Interviewer: The target is an archaeal protein with an antitoxin Xre/MbcA/ParS-like toxin-binding domain. Its sequence is: MYIDDLLKQDKFKELDTFLSEEMHKYAGNDLVKQMLKIWESEASARNWFYSKIIALGNKRPYDFCKEGKIKEVSNLLGRIEHGVYS

The starting binder is a nanobody: QVQLQESGGGLVQPGGSLRLSCAASGRTDSILIMSWFRQAPGKEREFVAVALLIFGKAFYADSVQGRFTVSRDDAKNTVYLQMNSLKPEDTAVYYCAILRNAEFTEDNMYWGQGTQVTVSS

Folding the sequences together gives this model.
């Protein structure tokens, strides 16, 4: 069994689903739509949402959203979308 | 980069217990997921357990459910695999692995060198 095949088994699908549900729960619908517009996939949005970001003081977008600071994450995405980082 | 070192393997009798350690060093501040795999001689590597570090949540292969438990020490960047009620079928080289982001692909995995666990009379 190759590693890619193993990672696609039902146990990792449960993990994948869990991470997406937590993201949607704490980010809310509007931020998720914004993330999907920029990252173009659920997987890429999850990757960004759970990554430590220098612009957020090396905290995750997840951490900010748990603290109710969703607007700060949305503002960062707006800066990314308008080419500050491209 | 991240470097992984497993330890705690050894020889144990059926019904016994072992605790494996997986210590991470290097750029460990972005580690989301740590997992355990095992490979017996002549067999393909198989999934054992996965831990979501920021959630304190773990998922297990059916063959080890209820016998194995993952725990962690964030201060040491170390994850443990507590293996109880060991059976001869658990004999394998145990590997820990890290997924650095939530995209579950081989390119995002880093592997340790493995530790031997032998369950025999």
């Amino acid at each position: 069994m190759y590693i890619d095949d193993l990672l696609k088994q039902d146990k990792f699908k449960e993990l994948d689903t869990f991470l997406s549900e937590e993201m949607h729960k704490y980010a809310g619908n509007d931020l998720v739509k914004q993330m999907l517009k920029i990252w173009e996939s659920e997987a890429s949005a999850r990757n960004w949402f759970y990554s430590k970001i220098i612009a957020l003081g090396n905290k995750r977008p997840y951490d900010f959203c748990k603290e109710g600071k969703i607007k700060e994450v949305s503002n960062l995405l707006g800066r990314i979308e308008h080419g500050v980082y491209s | 980069q991240v470097q992984l070192q497993e330890s705690g393997g050894g020889l144990v009798q059926p019904g016994g217990s072992l605790r494996l350690s997986c210590a991470a060093s290097g750029r460990t501040d972005s580690i989301l997921i740590m997992s355990w795999f095992r490979q017996a001689p002549g067999k393909e590597r198989e999934f054992v357990a996965v831990a979501l570090l920021i959630f304190g949540k773990a998922f297990y292969a059916d063959s080890v459910q209820g016998r194995f438990t993952v725990s962690r020490d964030d201060a040491k960047n170390t994850v443990y695999l507590q293996m109880n009620s060991l059976k001869p079928e658990d004999t394998a080289v145990y590997y820990c692995a890290i997924l650095r982001n939530a995209e579950f692909t081989e390119d995002n995995m880093y592997w340790g060198q493995g530790t031997q666990v032998t369950v025999s009379s």

Where does it sit?

Designer: On a mostly helical surface, where the target's hydrophobic F12, L15, F18 and L19 lie near its Y50, Y62 and several charged residues. Numbering is sequential along each chain, with no antibody scheme. All structures and binding effects here are computed predictions, not measurements.

Interviewer: Do F59M and E103Q together reduce the binder's affinity?

Designer: No, predicted affinity is about unchanged, so the starting design remains the incumbent. Methionine in CDR2 still lies against target E14 and L15. Glutamine in CDR3 keeps touching target A43 and N47, but loses a hydrogen bond to S44.

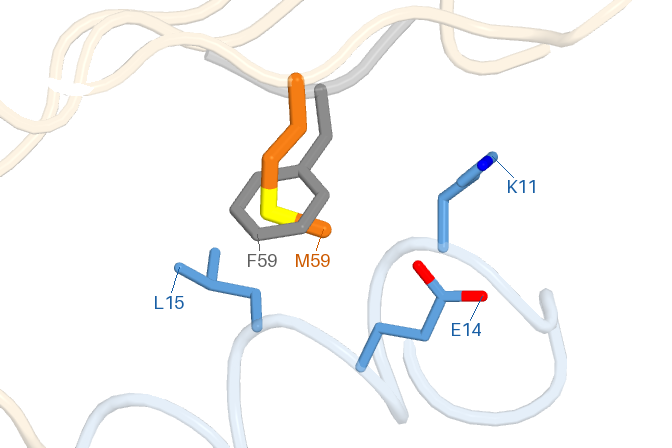
F59M beside target K11, E14 and L15, with the old side chain gray, the new one orange and target residues blue. Each close-up shows one of several predicted models, with close polar atoms joined by dashes; some don't hold up in repeat predictions, and the text doesn't count them.

Interviewer: How does S30D affect recognition of the target?

Designer: Predicted recognition improves, and this candidate becomes the incumbent. The CDR1 serine has no steady partner, whereas aspartate meets target K52, whose positive charge plausibly suits it.

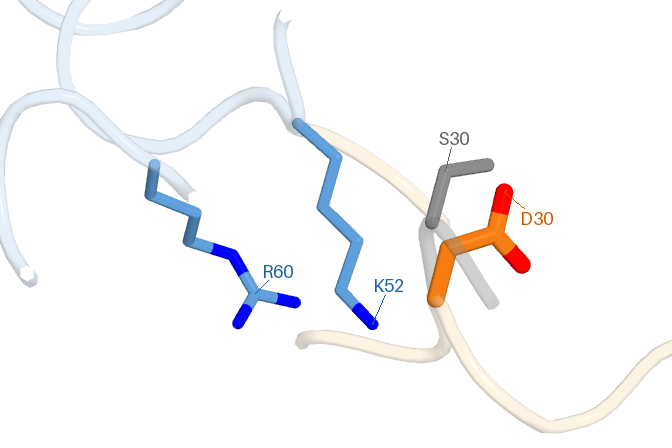
S30D with target K52 and R60.

Interviewer: Would F104W help or hurt the interaction?

Designer: Neither, really, in the prediction, so it isn't kept. In CDR3, phenylalanine rests on target L7, L15 and D16. Tryptophan keeps the leucines, reaches F12 and hydrogen-bonds to D16, so the larger ring seems to fit without adding much.

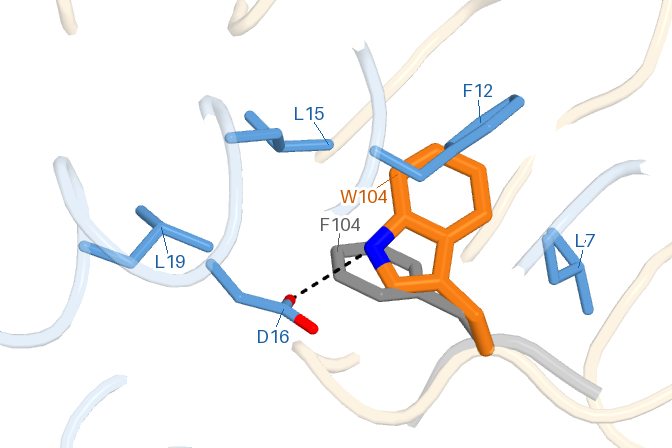
F104W with target L7, F12, L15, D16 and L19.

Interviewer: Were the binder to carry L52F, how would it fare?

Designer: It is predicted to do worse than the incumbent. This CDR2 leucine nestles among target L15, F18 and L19, and the phenylalanine candidate cannot be placed reliably. A rigid ring may be too bulky there.

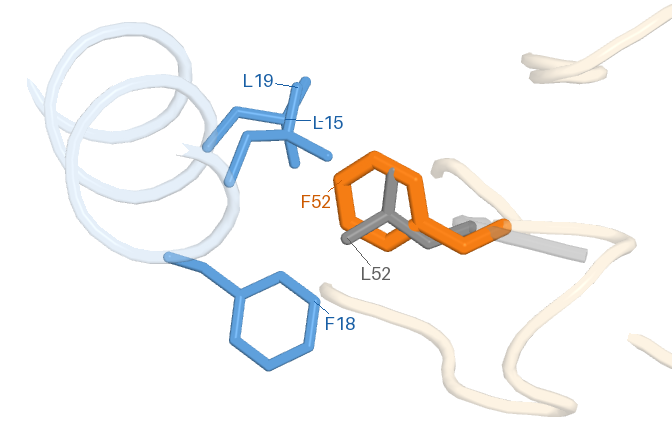
L52F with target L15, F18 and L19.

Interviewer: Up, down or flat: what does V50T do to binding?

Designer: Down, as modelled. The CDR2 valine only grazes target F12 and L15, and threonine has no steady contact. Their shapes are similar, so a hydroxyl probably suits this oily patch poorly, although contacts also shift elsewhere.

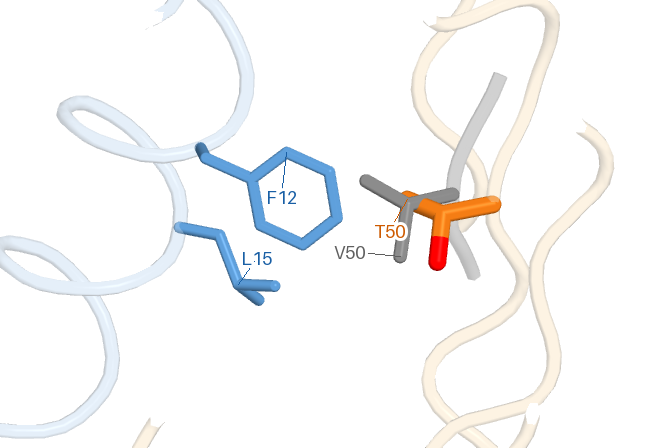
V50T with target F12 and L15.

Interviewer: Quick question: does V50E make it bind better?

Designer: No, predicted binding is far worse. Valine's light contact with target F12 and L15 gives way to an uncertain binding arrangement. Burying a charge generally costs more than burying a hydroxyl, which would explain the steeper fall.

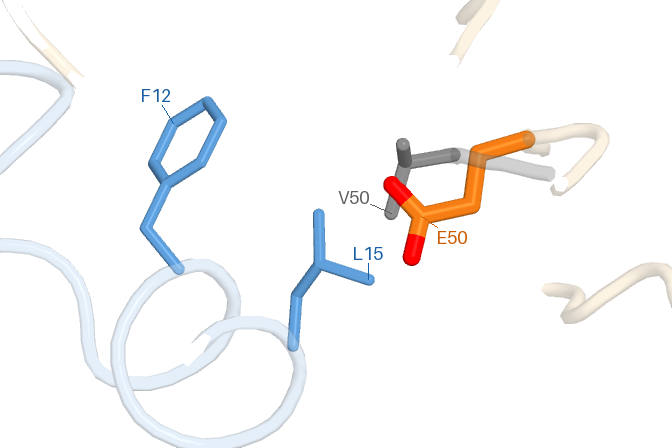
V50E with target F12 and L15.

Interviewer: Do A102Q and F104V reduce affinity?

Designer: Yes, computed affinity falls. In CDR3, glutamine keeps alanine's contact with target R46 and adds L19. Valine touches target L7 and F12 but gives up phenylalanine's L15 and D16. That lost coverage may matter, though neither substitution is isolated.

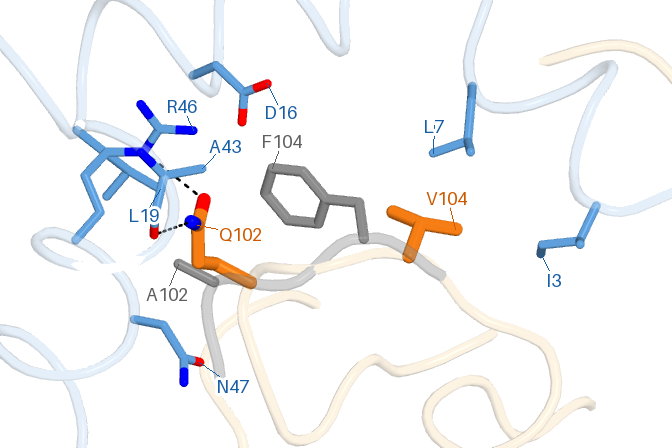
A102Q and F104V with target residues including L7, D16, L19 and R46.

Interviewer: Help me understand what F59G does to recognition.

Designer: Predicted recognition suffers greatly. The incumbent's ring spans target E14, L15 and F18, and with glycine no dependable complex emerges. Methionine is tolerated in the earlier pair, suggesting that this position needs hydrophobic bulk, though not necessarily a ring.

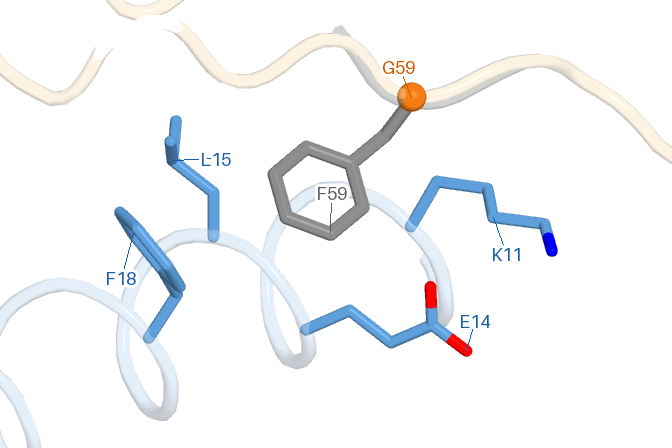
F59G laid onto the earlier design's pose, with target K11, E14, L15 and F18.

Interviewer: Would I33D help or hurt?

Designer: Hurt, by the prediction. This CDR1 isoleucine brushes target L15, while aspartate finds no lasting partner. The salt bridge from binder D62 to target K11 also disappears. Charge again seems unwelcome beside the hydrophobic patch.

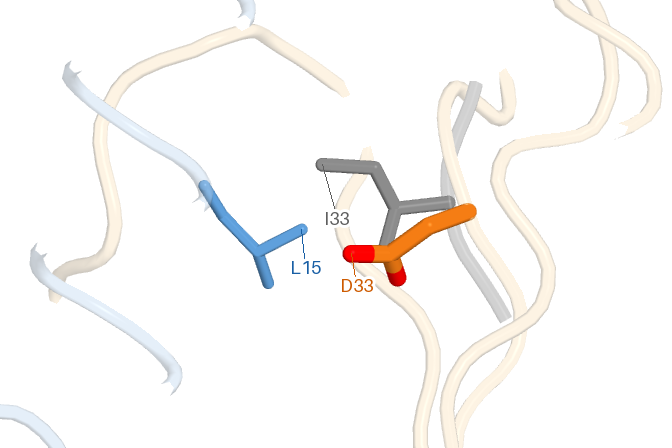
I33D with target L15.

Interviewer: How would a candidate carrying F55A fare against the incumbent?

Designer: Far better, as computed, and it becomes the incumbent, retaining S30D. The CDR2 phenylalanine touches target F18, L19, E22, Y50 and Y62, while alanine merely skims F18 and Y62. However, binder I33 and V50 now settle against target L15, and binder F59 reaches target K11. Removing the ring may let the surrounding surface seat more closely.

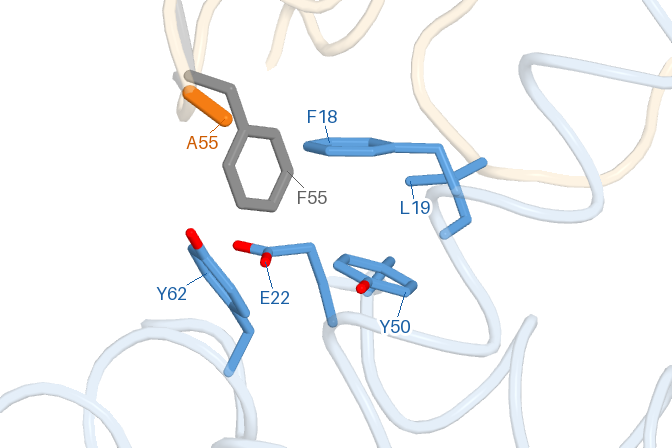
F55A with target F18, L19, E22, Y50 and Y62.

Interviewer: Up, down or flat for F104T with T105W?

Designer: Sharply down, in the prediction. Binder F104 now covers target L7, F12, L15, D16 and L19, while its neighbour T105 grazes target D4 and L7. Neither replacement holds a steady contact, and binder E106 loses target I3 and D4. Losing a hydrophobic anchor, adding bulk next door, or both could be responsible.

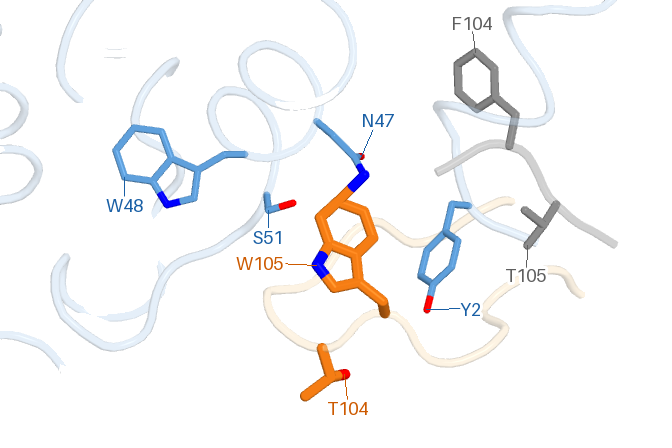
F104T and T105W, with the old binder laid onto the new pose, near target Y2, N47, W48 and S51.

Interviewer: Do I54T and N101D make it bind better?

Designer: No, it is expected to bind far worse. In the incumbent, CDR2's I54 leans on target Y50 and Y62, and CDR3's N101 lightly touches target N47 and S51. The candidate has no trustworthy placement, so contacts cannot separate the effects of added polarity and added charge.

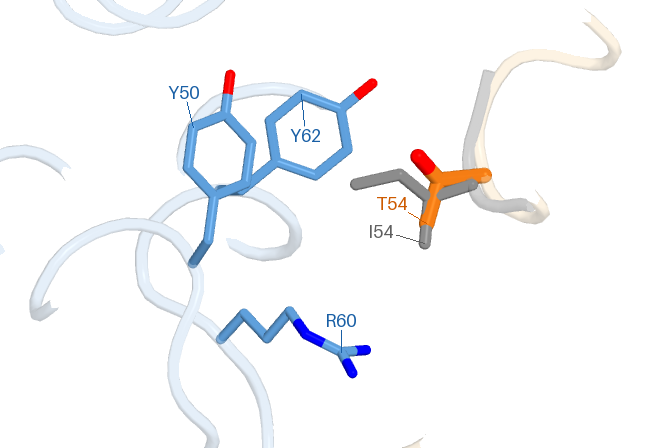
I54T laid onto the earlier design's pose, with target Y50, R60 and Y62.

Interviewer: Do I54V and F104L reduce affinity?

Designer: No, they raise predicted affinity, and both join the incumbent. Valine trades target Y50 for R60, keeps Y62 and gains a backbone hydrogen bond to K66. Leucine lets go of target L7 and F12 but holds L15, D16 and L19. Both are smaller yet still hydrophobic, which may ease the fit, but neither can take the credit alone.

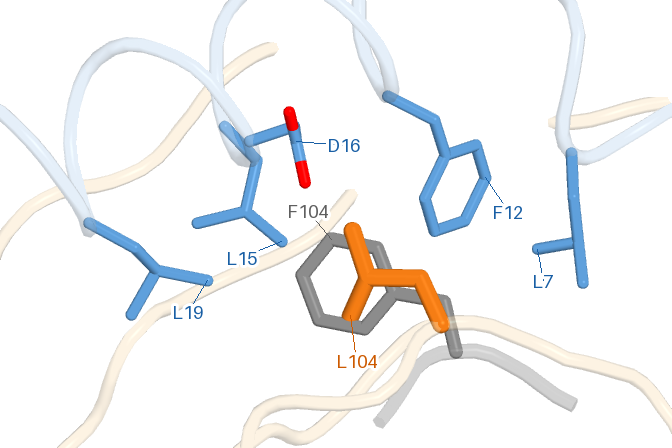
F104L with target L7, F12, L15, D16 and L19.

Interviewer: I wonder how V54T affects recognition.

Designer: Modelled recognition suffers. Threonine keeps target Y62 and the backbone bond to K66, but loses R60, and binder A102 loses target L19. With size nearly unchanged, this suggests that position 54 prefers a nonpolar side chain.

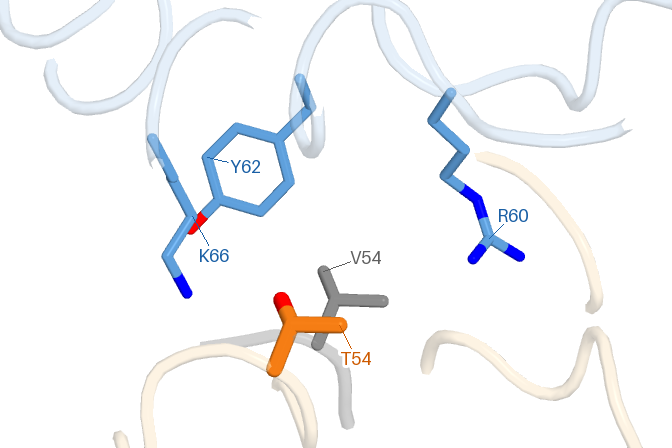
V54T with target R60, Y62 and K66.

Interviewer: Would A55P with E103I help or hurt?

Designer: Hurt badly, as predicted. Proline adds target E22 and Y62 to alanine's contact with F18. Isoleucine touches target N47 but lacks the earlier backbone hydrogen bond, and binder A102 loses its backbone bond to target R46. Either substitution might distort its loop.

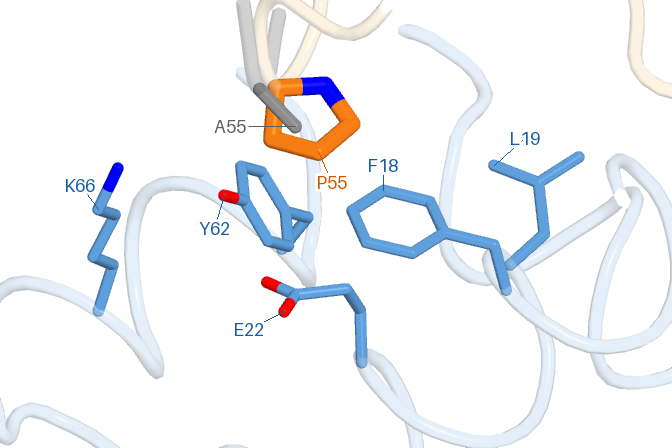
A55P with target F18, L19, E22, Y62 and K66.

Interviewer: Were the binder to carry L32Q, how would it compare?

Designer: Far worse than the incumbent, by the prediction. This CDR1 leucine lies against target Y50 and R60, and with glutamine the binder's position becomes uncertain. A polar amide is probably a poor replacement against the tyrosine ring and arginine's hydrocarbon stem.

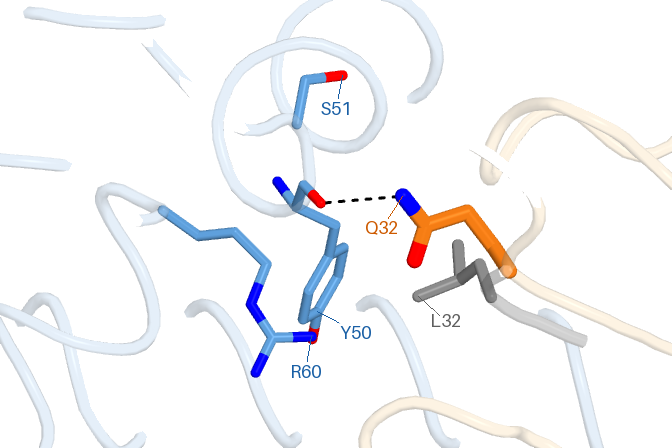
L32Q with target Y50, S51 and R60.

Interviewer: Up, down or flat for A55P with A102V?

Designer: Computed binding goes steeply down. Proline keeps target F18 and adds E22. Valine keeps target L19, R46 and Y50 and adds N47, but the CDR3 backbone bonds to R46 and N47 vanish. Binder V50 also leaves target F12 and L15. Proline's rigidity is a shared suspect in both A55P candidates, but it never appears alone.

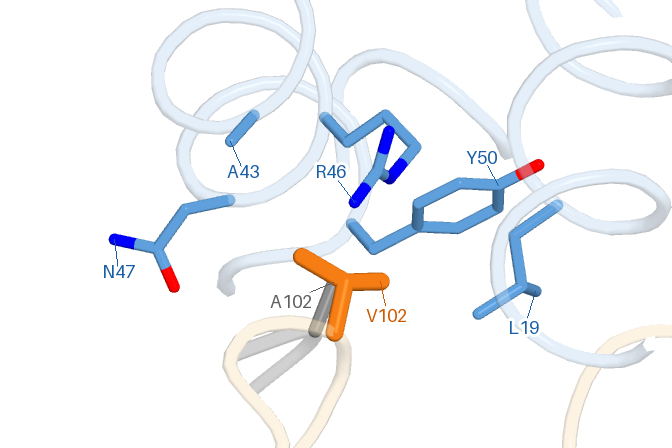
A102V with target L19, A43, R46, N47 and Y50.

Interviewer: Which design comes out best overall?

Designer: The one carrying S30D, I54V, F55A and F104L. It is predicted to bind far better than the start, with moderate confidence in its interface. Its sequence is: QVQLQESGGGLVQPGGSLRLSCAASGRTDDILIMSWFRQAPGKEREFVAVALLVAGKAFYADSVQGRFTVSRDDAKNTVYLQMNSLKPEDTAVYYCAILRNAELTEDNMYWGQGTQVTVSS

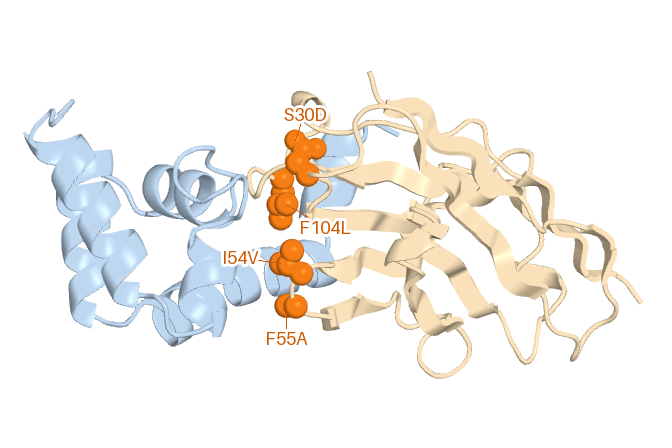
The final complex, with the target pale blue, the binder pale orange and side chains that differ from the start as orange spheres.

Interviewer: What does this target want from a binder?

Designer: The predictions favor hydrophobic cover over target F12, L15, F18 and L19, supplied by binder I33, V50, L52, F59 and L104, alongside framework F37 and F47. They favor nonpolar binder L32 and V54 around target Y50, R60 and Y62, and a small alanine at binder position 55, despite phenylalanine's broader contact.

At the edge, they favor aspartate at binder position 30, near target K52 and R60. The best model also has a salt bridge from binder D62 to target K11, and backbone bonds from binder A102 and E103 to target R46 and N47.

In the binder, the predictions argue against polar or charged side chains at 32, 33, 50 and 54, phenylalanine at 52 or 55, and glycine at 59. Proline at 55 and valine or threonine at 104 also look unfavorable, though that evidence comes only from paired substitutions.